# Nanobody designs against UPF0213 protein SAMN05421784_10485

The target was UPF0213 protein SAMN05421784_10485, from Enterobacterales.

Target sequence: MNIKESNWYIYLIRTQSGSLYTGITTDISRRLMQHASGKGAKALRGKGPLILVYQSLVKDRETALKVEYRIKKLSKRQKERLIMLQPLCITTYLVTFGLSEKFLTQSVNP

Starting nanobody, numbered sequentially: QVQLVESGGGLVQPGRSLRLSCAASGYTISGRIAAWYRQAPGKQRELVASIYRGDSTAYADSVKGRFTISRDNGKNTVYLQMNSLKPEDTAVYYCNVGALNYWGQGTQVTVSS

All structures and binding outcomes here were computed, and none was measured.

## Arginine 32 to lysine

On this prediction, lysine at CDR1 position 32 made binding much stronger. Arg32 had only grazed target Gln86, and Lys32 kept the positive charge without any steady contact, so the contacts did not explain the gain. This design became the baseline.

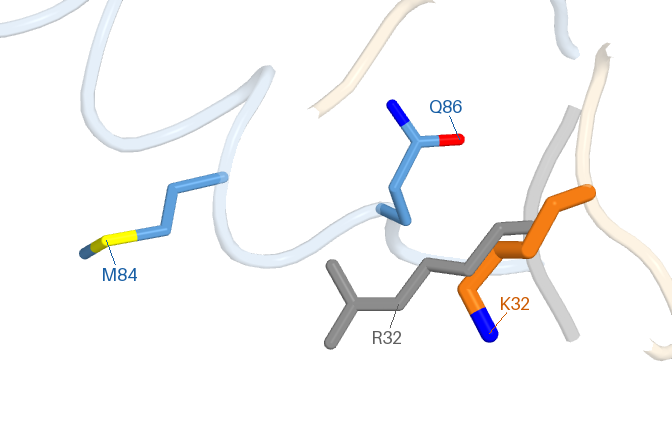
Arginine 32 to lysine near target Met84 and Gln86, with the old side chain gray, the new one orange and the target's residues blue. The close-ups each come from a single predicted structure, whose polar contacts are dashed; the description keeps to bonds found in a majority of the models.

## Arginine 53 to proline

The Pro53 variant, changed in CDR2, was predicted to bind far less strongly than the baseline. Arg53 had rested against target Gln55 and hydrogen-bonded to Gln86 and the Pro87 backbone. Proline cannot donate such bonds, which may have mattered in this setting, but no reliable pose emerged to show it. Arginine stayed.

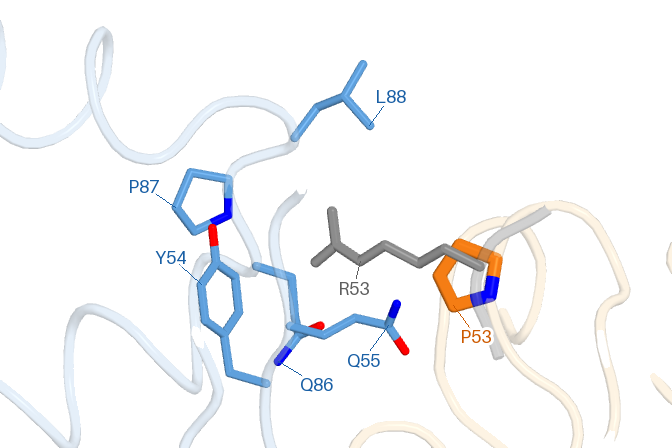
Arginine 53 to proline, laid onto the earlier pose, near target Gln55, Gln86 and Pro87.

## Alanine 34 to valine and tyrosine 59 to methionine

The Val34 and Met59 variant bound the target better in the model. CDR1 position 34 had no steady contact before or after, and CDR2 position 59 only brushed target Met33 with either side chain. The contacts explained little, and neither substitution could be credited alone. Both entered the baseline.

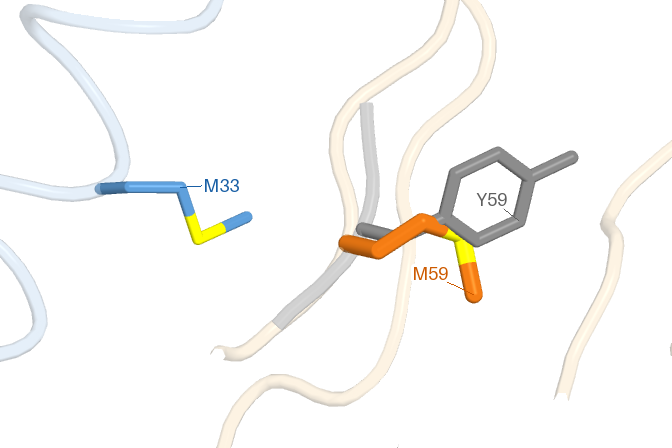
Tyrosine 59 to methionine beside target Met33.

## Tyrosine 52 to leucine

Leucine at CDR2 position 52 greatly strengthened predicted binding. Tyr52 had touched target Ile28, Ser29, Leu32, Leu52 and Gln55, whereas the leucine met only Ile28, on the target's helix. Binder Arg53 gained a backbone hydrogen bond to target Gln55, while binder Asn96 lost contact with target Ile51. The smaller hydrophobic side chain may have let CDR2 settle against the target's strand. This became the baseline.

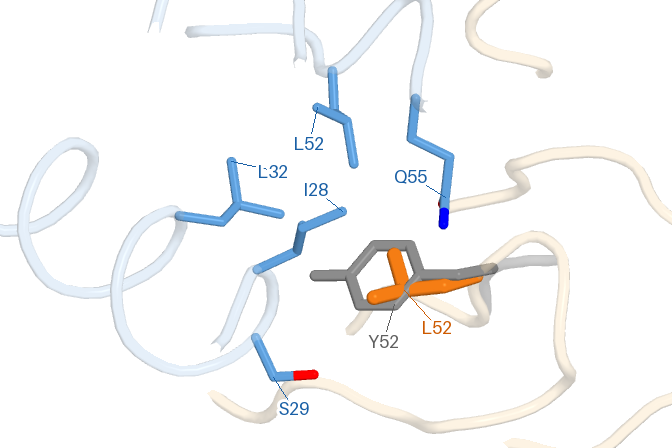
Tyrosine 52 to leucine among target Ile28, Ser29, Leu32, Leu52 and Gln55.

## Isoleucine 33 to arginine and glycine 98 to proline

With Arg33 in CDR1 and Pro98 in CDR3, the binder was expected to bind far less readily. Ile33 had lain against target Leu52, Tyr54 and Gln55, and Gly98 had skimmed the same strand at Ile51 to Val53. A charge on this largely hydrophobic patch was a plausible cause, but the pose was uncertain and the substitutions were not separated. Neither was kept.

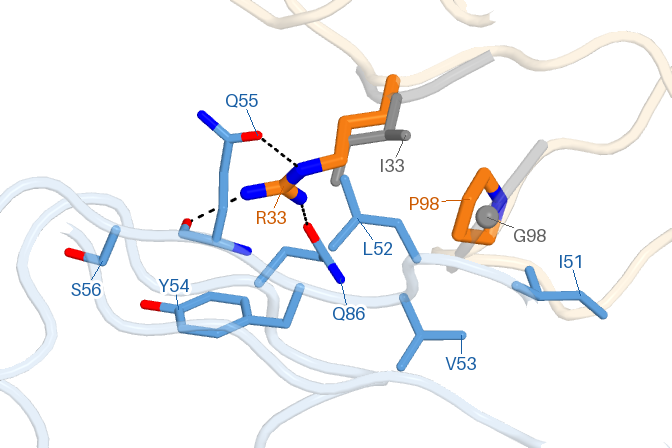
Isoleucine 33 to arginine and glycine 98 to proline along target Ile51 to Ser56.

## Arginine 53 to tyrosine and alanine 58 to serine

On this prediction, Tyr53 and Ser58 together in CDR2 made binding much weaker. Arg53 had hydrogen-bonded to the backbone of target Gln55, Gln86 and Pro87 and touched Leu88; tyrosine merely rested on Gln55. Ser58 retained alanine's contacts with target Ser29 and Met33 and added a hydrogen bond to Ser29. The ring may have fitted poorly, though serine could have contributed. The baseline stood.

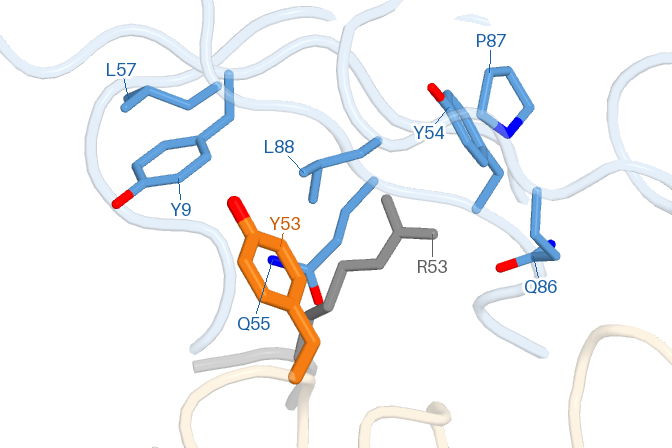
Arginine 53 to tyrosine near target Gln55, Gln86, Pro87 and Leu88.

## Alanine 58 to phenylalanine

The Phe58 variant was computed to bind far less strongly than the baseline. Like alanine, it touched target Ser29 and Met33. However, framework Leu47 lost target Ala36, and binder Thr57 lost its backbone hydrogen bond to target Ser29. The ring probably pushed the binder off the helix, and Ala58 was retained.

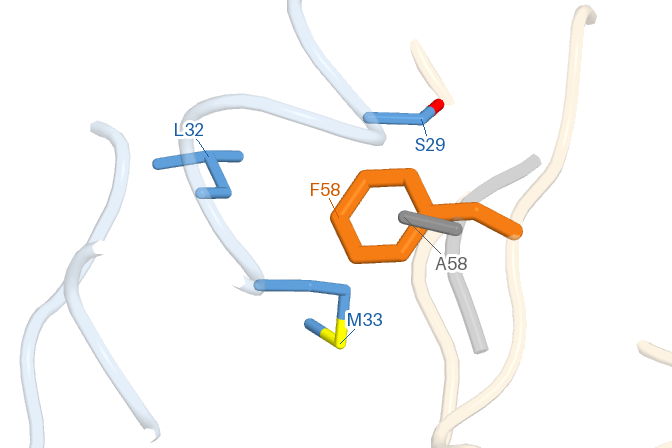
Alanine 58 to phenylalanine beside target Ser29, Leu32 and Met33.

## Arginine 53 to lysine

The Lys53 variant bound about as well in the model. It preserved the backbone hydrogen bonding with target Gln55 and bonded to Gln86, but lost Pro87 and Leu88. Binder Asn96 regained target Ile51. Arginine's full reach seemed dispensable, though the baseline was unchanged.

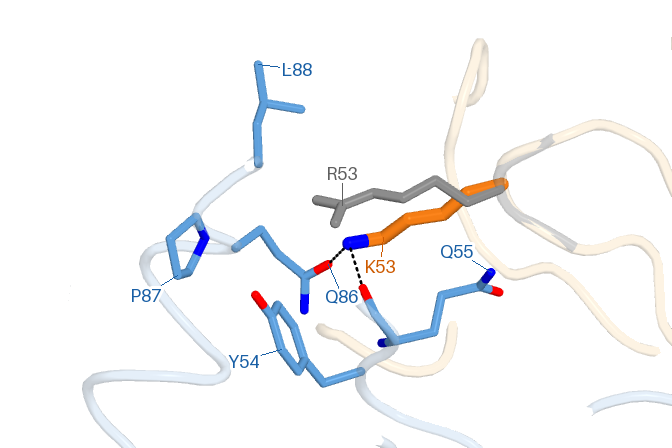
Arginine 53 to lysine near target Gln55, Gln86, Pro87 and Leu88.

## Alanine 58 to arginine and glycine 98 to glutamine

Arg58 and Gln98 together sharply weakened predicted binding. Both put long polar side chains where small residues had faced the target, Ala58 at the helix and Gly98 at the strand. Crowding was plausible, but there was no dependable pose to confirm it. Both were dropped.

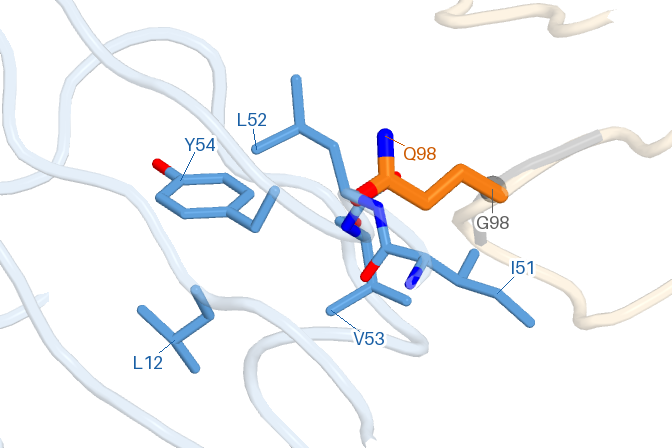
Glycine 98 to glutamine, laid onto the earlier pose, near target Ile51 to Tyr54.

## Arginine 53 to phenylalanine and glycine 98 to tyrosine

With Phe53 and Tyr98, the binder was expected to bind much less readily. Phenylalanine could not offer arginine's side-chain hydrogen bonds, and tyrosine added bulk facing target Ile51 to Val53. The model could not place the binder with confidence, leaving each ring's role unclear. The baseline held.

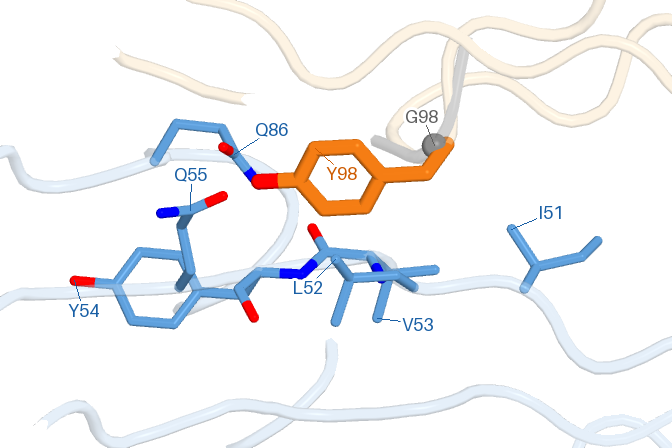
Glycine 98 to tyrosine, laid onto the earlier pose, near target Ile51 to Gln55 and Gln86.

## Isoleucine 33 to leucine and glycine 98 to methionine

On this prediction, Leu33 with Met98 made binding weaker. The pose shifted: Leu33 touched target Ile28, Ser29 and Leu52 and made a backbone hydrogen bond to Gln55, while Met98 lay along target Leu52 to Gln55. Binder Gly31, Tyr37 and Ser50 found new contacts, but Arg53 lost its backbone bond and packing with target Gln55, and Tyr37 left target Pro49. The new arrangement apparently did not repay those losses and was not adopted.

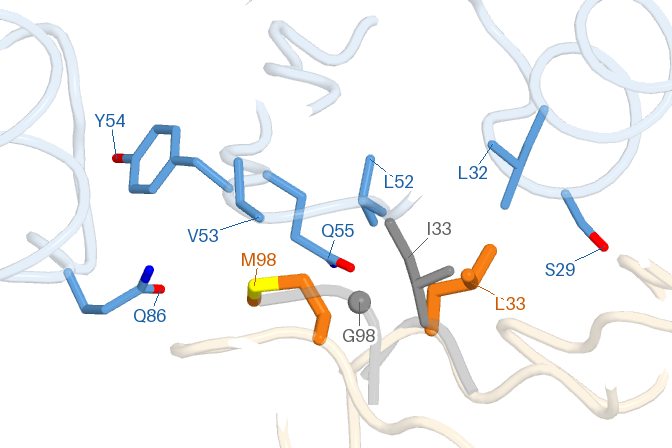
Isoleucine 33 to leucine and glycine 98 to methionine near target Ser29, Leu32 and Leu52 to Gln55, with the old binder laid onto the new pose.

## Isoleucine 33 to tyrosine

The Tyr33 variant was computed to bind far less strongly than the baseline. The ring touched target Leu32 and Leu52 but gave up Tyr54 and Gln55. Binder Arg53 and Thr57 lost their backbone bonds to target Gln55 and Ser29, respectively, and Arg53 left target Leu88. Tyrosine seemed too large for this site, so isoleucine stayed.

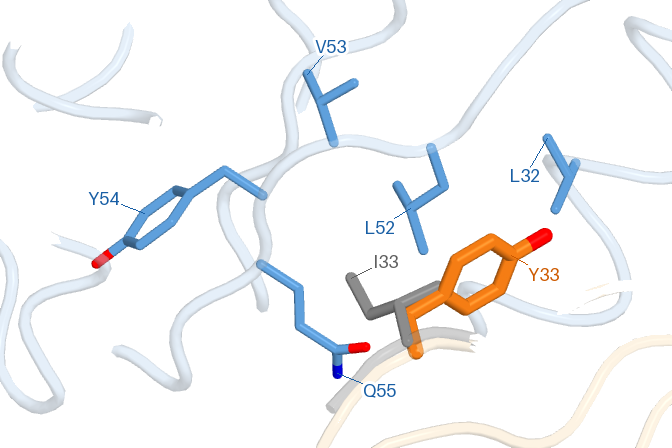
Isoleucine 33 to tyrosine near target Leu32 and Leu52 to Gln55.

## Serine 56 to glycine and glycine 98 to proline

The Gly56 and Pro98 variant bound worse in the model. CDR2 position 56 still only grazed target Ser29. Pro98 pressed on target Ile51, Leu52 and Val53, while binder Leu47 lost target Ala36. Filling the space at the strand may have tilted the binder, though Gly56 could also have mattered. Neither was kept.

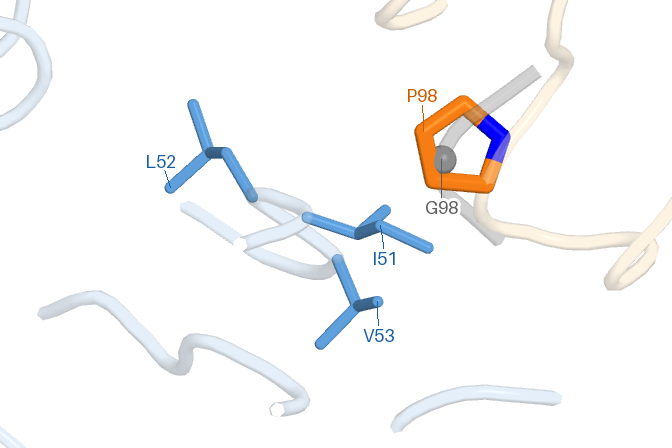
Glycine 98 to proline against target Ile51, Leu52 and Val53.

## Serine 56 to histidine

Histidine at position 56 left predicted binding essentially as it was. Like serine, it made only glancing contact with target Ser29, suggesting spare room at this edge. The baseline kept serine.

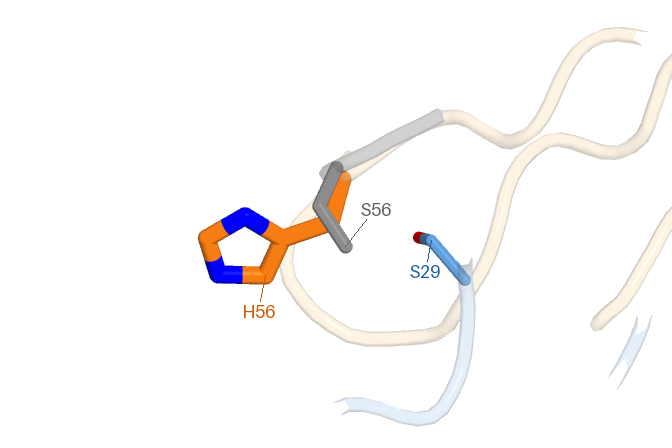
Serine 56 to histidine near target Ser29.

## Serine 50 to threonine and leucine 52 to aspartate

With Thr50 and Asp52 in CDR2, the binder was expected to bind far less readily. Ser50 had brushed target Leu32, whereas Thr50 met Ser29. Asp52 traded leucine's hydrophobic contact with target Ile28 for packing and a backbone bond at Ser29, and came close to the like-charged target Asp27. Binder Asp61 gained a salt bridge with target Lys39, but Arg53 and Thr57 lost their backbone bonds. Charge repulsion was a likely contributor, though not isolated. Both were discarded.

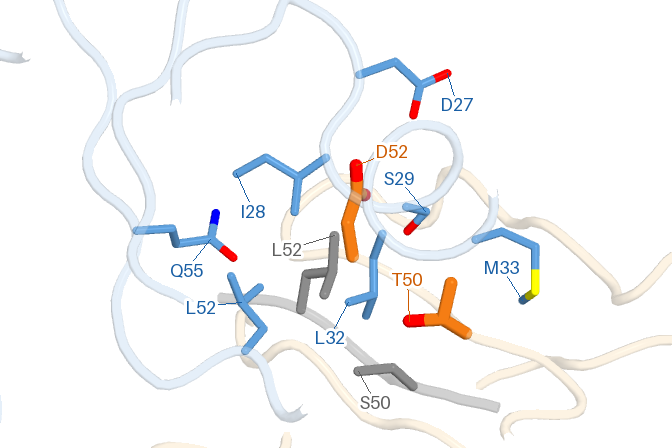
Leucine 52 to aspartate and serine 50 to threonine near target Asp27, Ile28, Ser29 and Leu32.

## Glycine 98 to tyrosine

On this prediction, Tyr98 alone made binding weaker. Where glycine had skimmed the strand, the ring lay on target Val53 and Gln86. Binder Ala99 lost Gln86, while framework Trp103 gained target Pro49. The added bulk seemed to displace CDR3 from its fit, and glycine stayed.

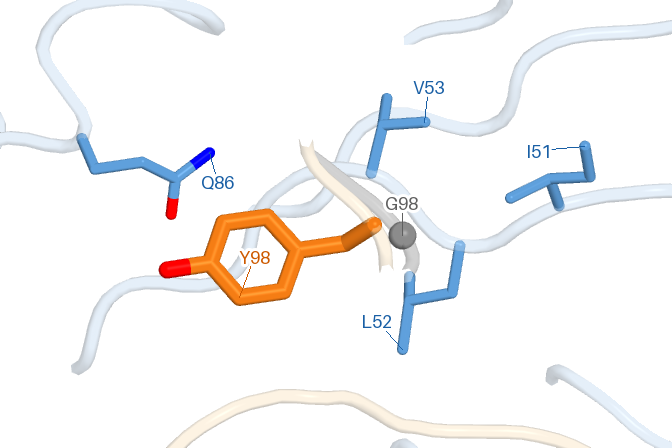
Glycine 98 to tyrosine near target Ile51, Leu52, Val53 and Gln86.

## Arginine 53 to threonine

The Thr53 variant was computed to bind about as strongly as the baseline. It kept the packing and backbone bond with target Gln55 and bonded to it through its side chain, without reaching Gln86 to Leu88. Binder Asn96 regained target Ile51. Those loop contacts again appeared optional. The baseline was unchanged.

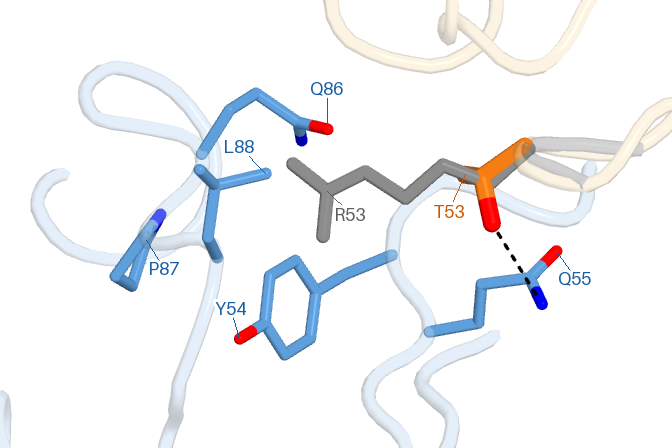
Arginine 53 to threonine near target Gln55, Gln86, Pro87 and Leu88.

## Arginine 53 to proline, in the Leu52 baseline

This Pro53 variant bound about as well in the model. Proline rested on target Gln55 with none of arginine's hydrogen bonds, and binder Ile33 lost its Gln55 contact. The same substitution had been very costly earlier, so Val34, Leu52 and Met59, added since, may have reduced the reliance on position 53. Arginine was retained.

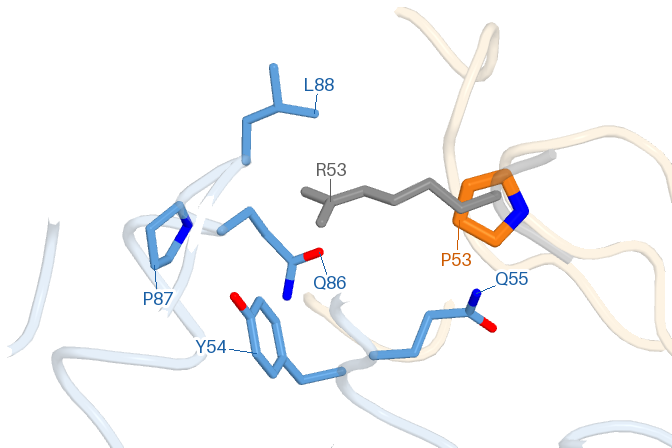
Arginine 53 to proline near target Tyr54, Gln55 and Gln86 to Leu88.

## Threonine 57 to isoleucine

Isoleucine at CDR2 position 57 left predicted binding about the same. The hydrogen bond to target Ser29 survived, as it used the binder's backbone. Binder Leu52 also picked up target Ser29, and Asn96 target Ile51, without evident benefit. The baseline kept threonine.

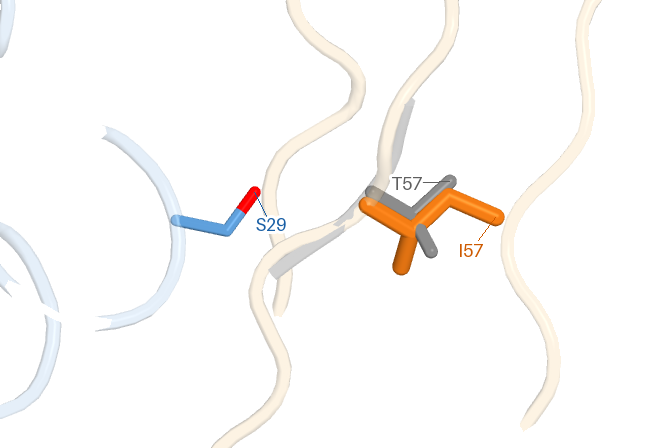
Threonine 57 to isoleucine beside target Ser29.

## The best design and what the predictions favored

The best design carried arginine 32 to lysine, alanine 34 to valine, tyrosine 52 to leucine and tyrosine 59 to methionine. It had a confidently modelled interface and was predicted to bind far better than the start.

Final sequence: QVQLVESGGGLVQPGRSLRLSCAASGYTISGKIVAWYRQAPGKQRELVASILRGDSTAMADSVKGRFTISRDNGKNTVYLQMNSLKPEDTAVYYCNVGALNYWGQGTQVTVSS

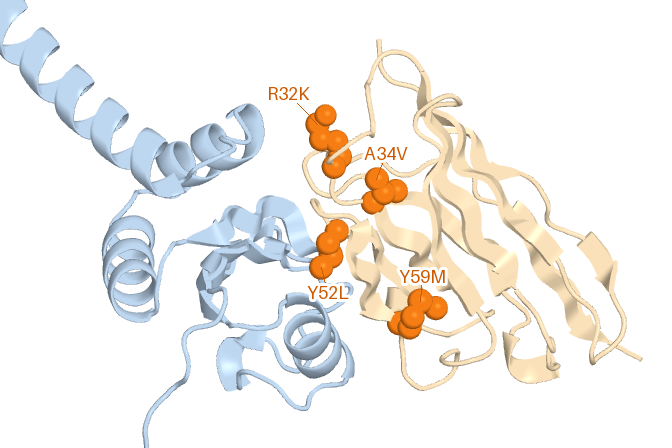
The final complex, with the target pale blue, the binder pale orange and the side chains that differ from the start as orange spheres.

At the target's helix, the predictions favored compact hydrophobic side chains: binder Leu52 on Ile28, Ala58 on Ser29 and Met33, and Leu47 on Leu32, Met33 and Ala36. At the strand they favored binder Ile33 against Leu52, Tyr54 and Gln55, and glycine at 98, since every design replacing it fared worse. Binder Tyr37, Arg45, Ala99 and Trp103 completed the interface at target Pro49 to Ile51 and Gln86, but were never varied.

Binder positions 53 and 57 made backbone bonds to target Gln55 and Ser29, and several poor designs lost one or both. Their side chains were more forgiving: in the final baseline, 53 accepted lysine, threonine and even proline, 57 accepted isoleucine, and neighboring 56 accepted histidine.

The predictions argued against aromatic rings at binder positions 33, 52, 58 and 98. On the less certain evidence of paired substitutions, they also disfavored rings at 53, arginine at 33 or 58, and an acid at 52 near target Asp27. Close fit appeared to count for more than added contacts.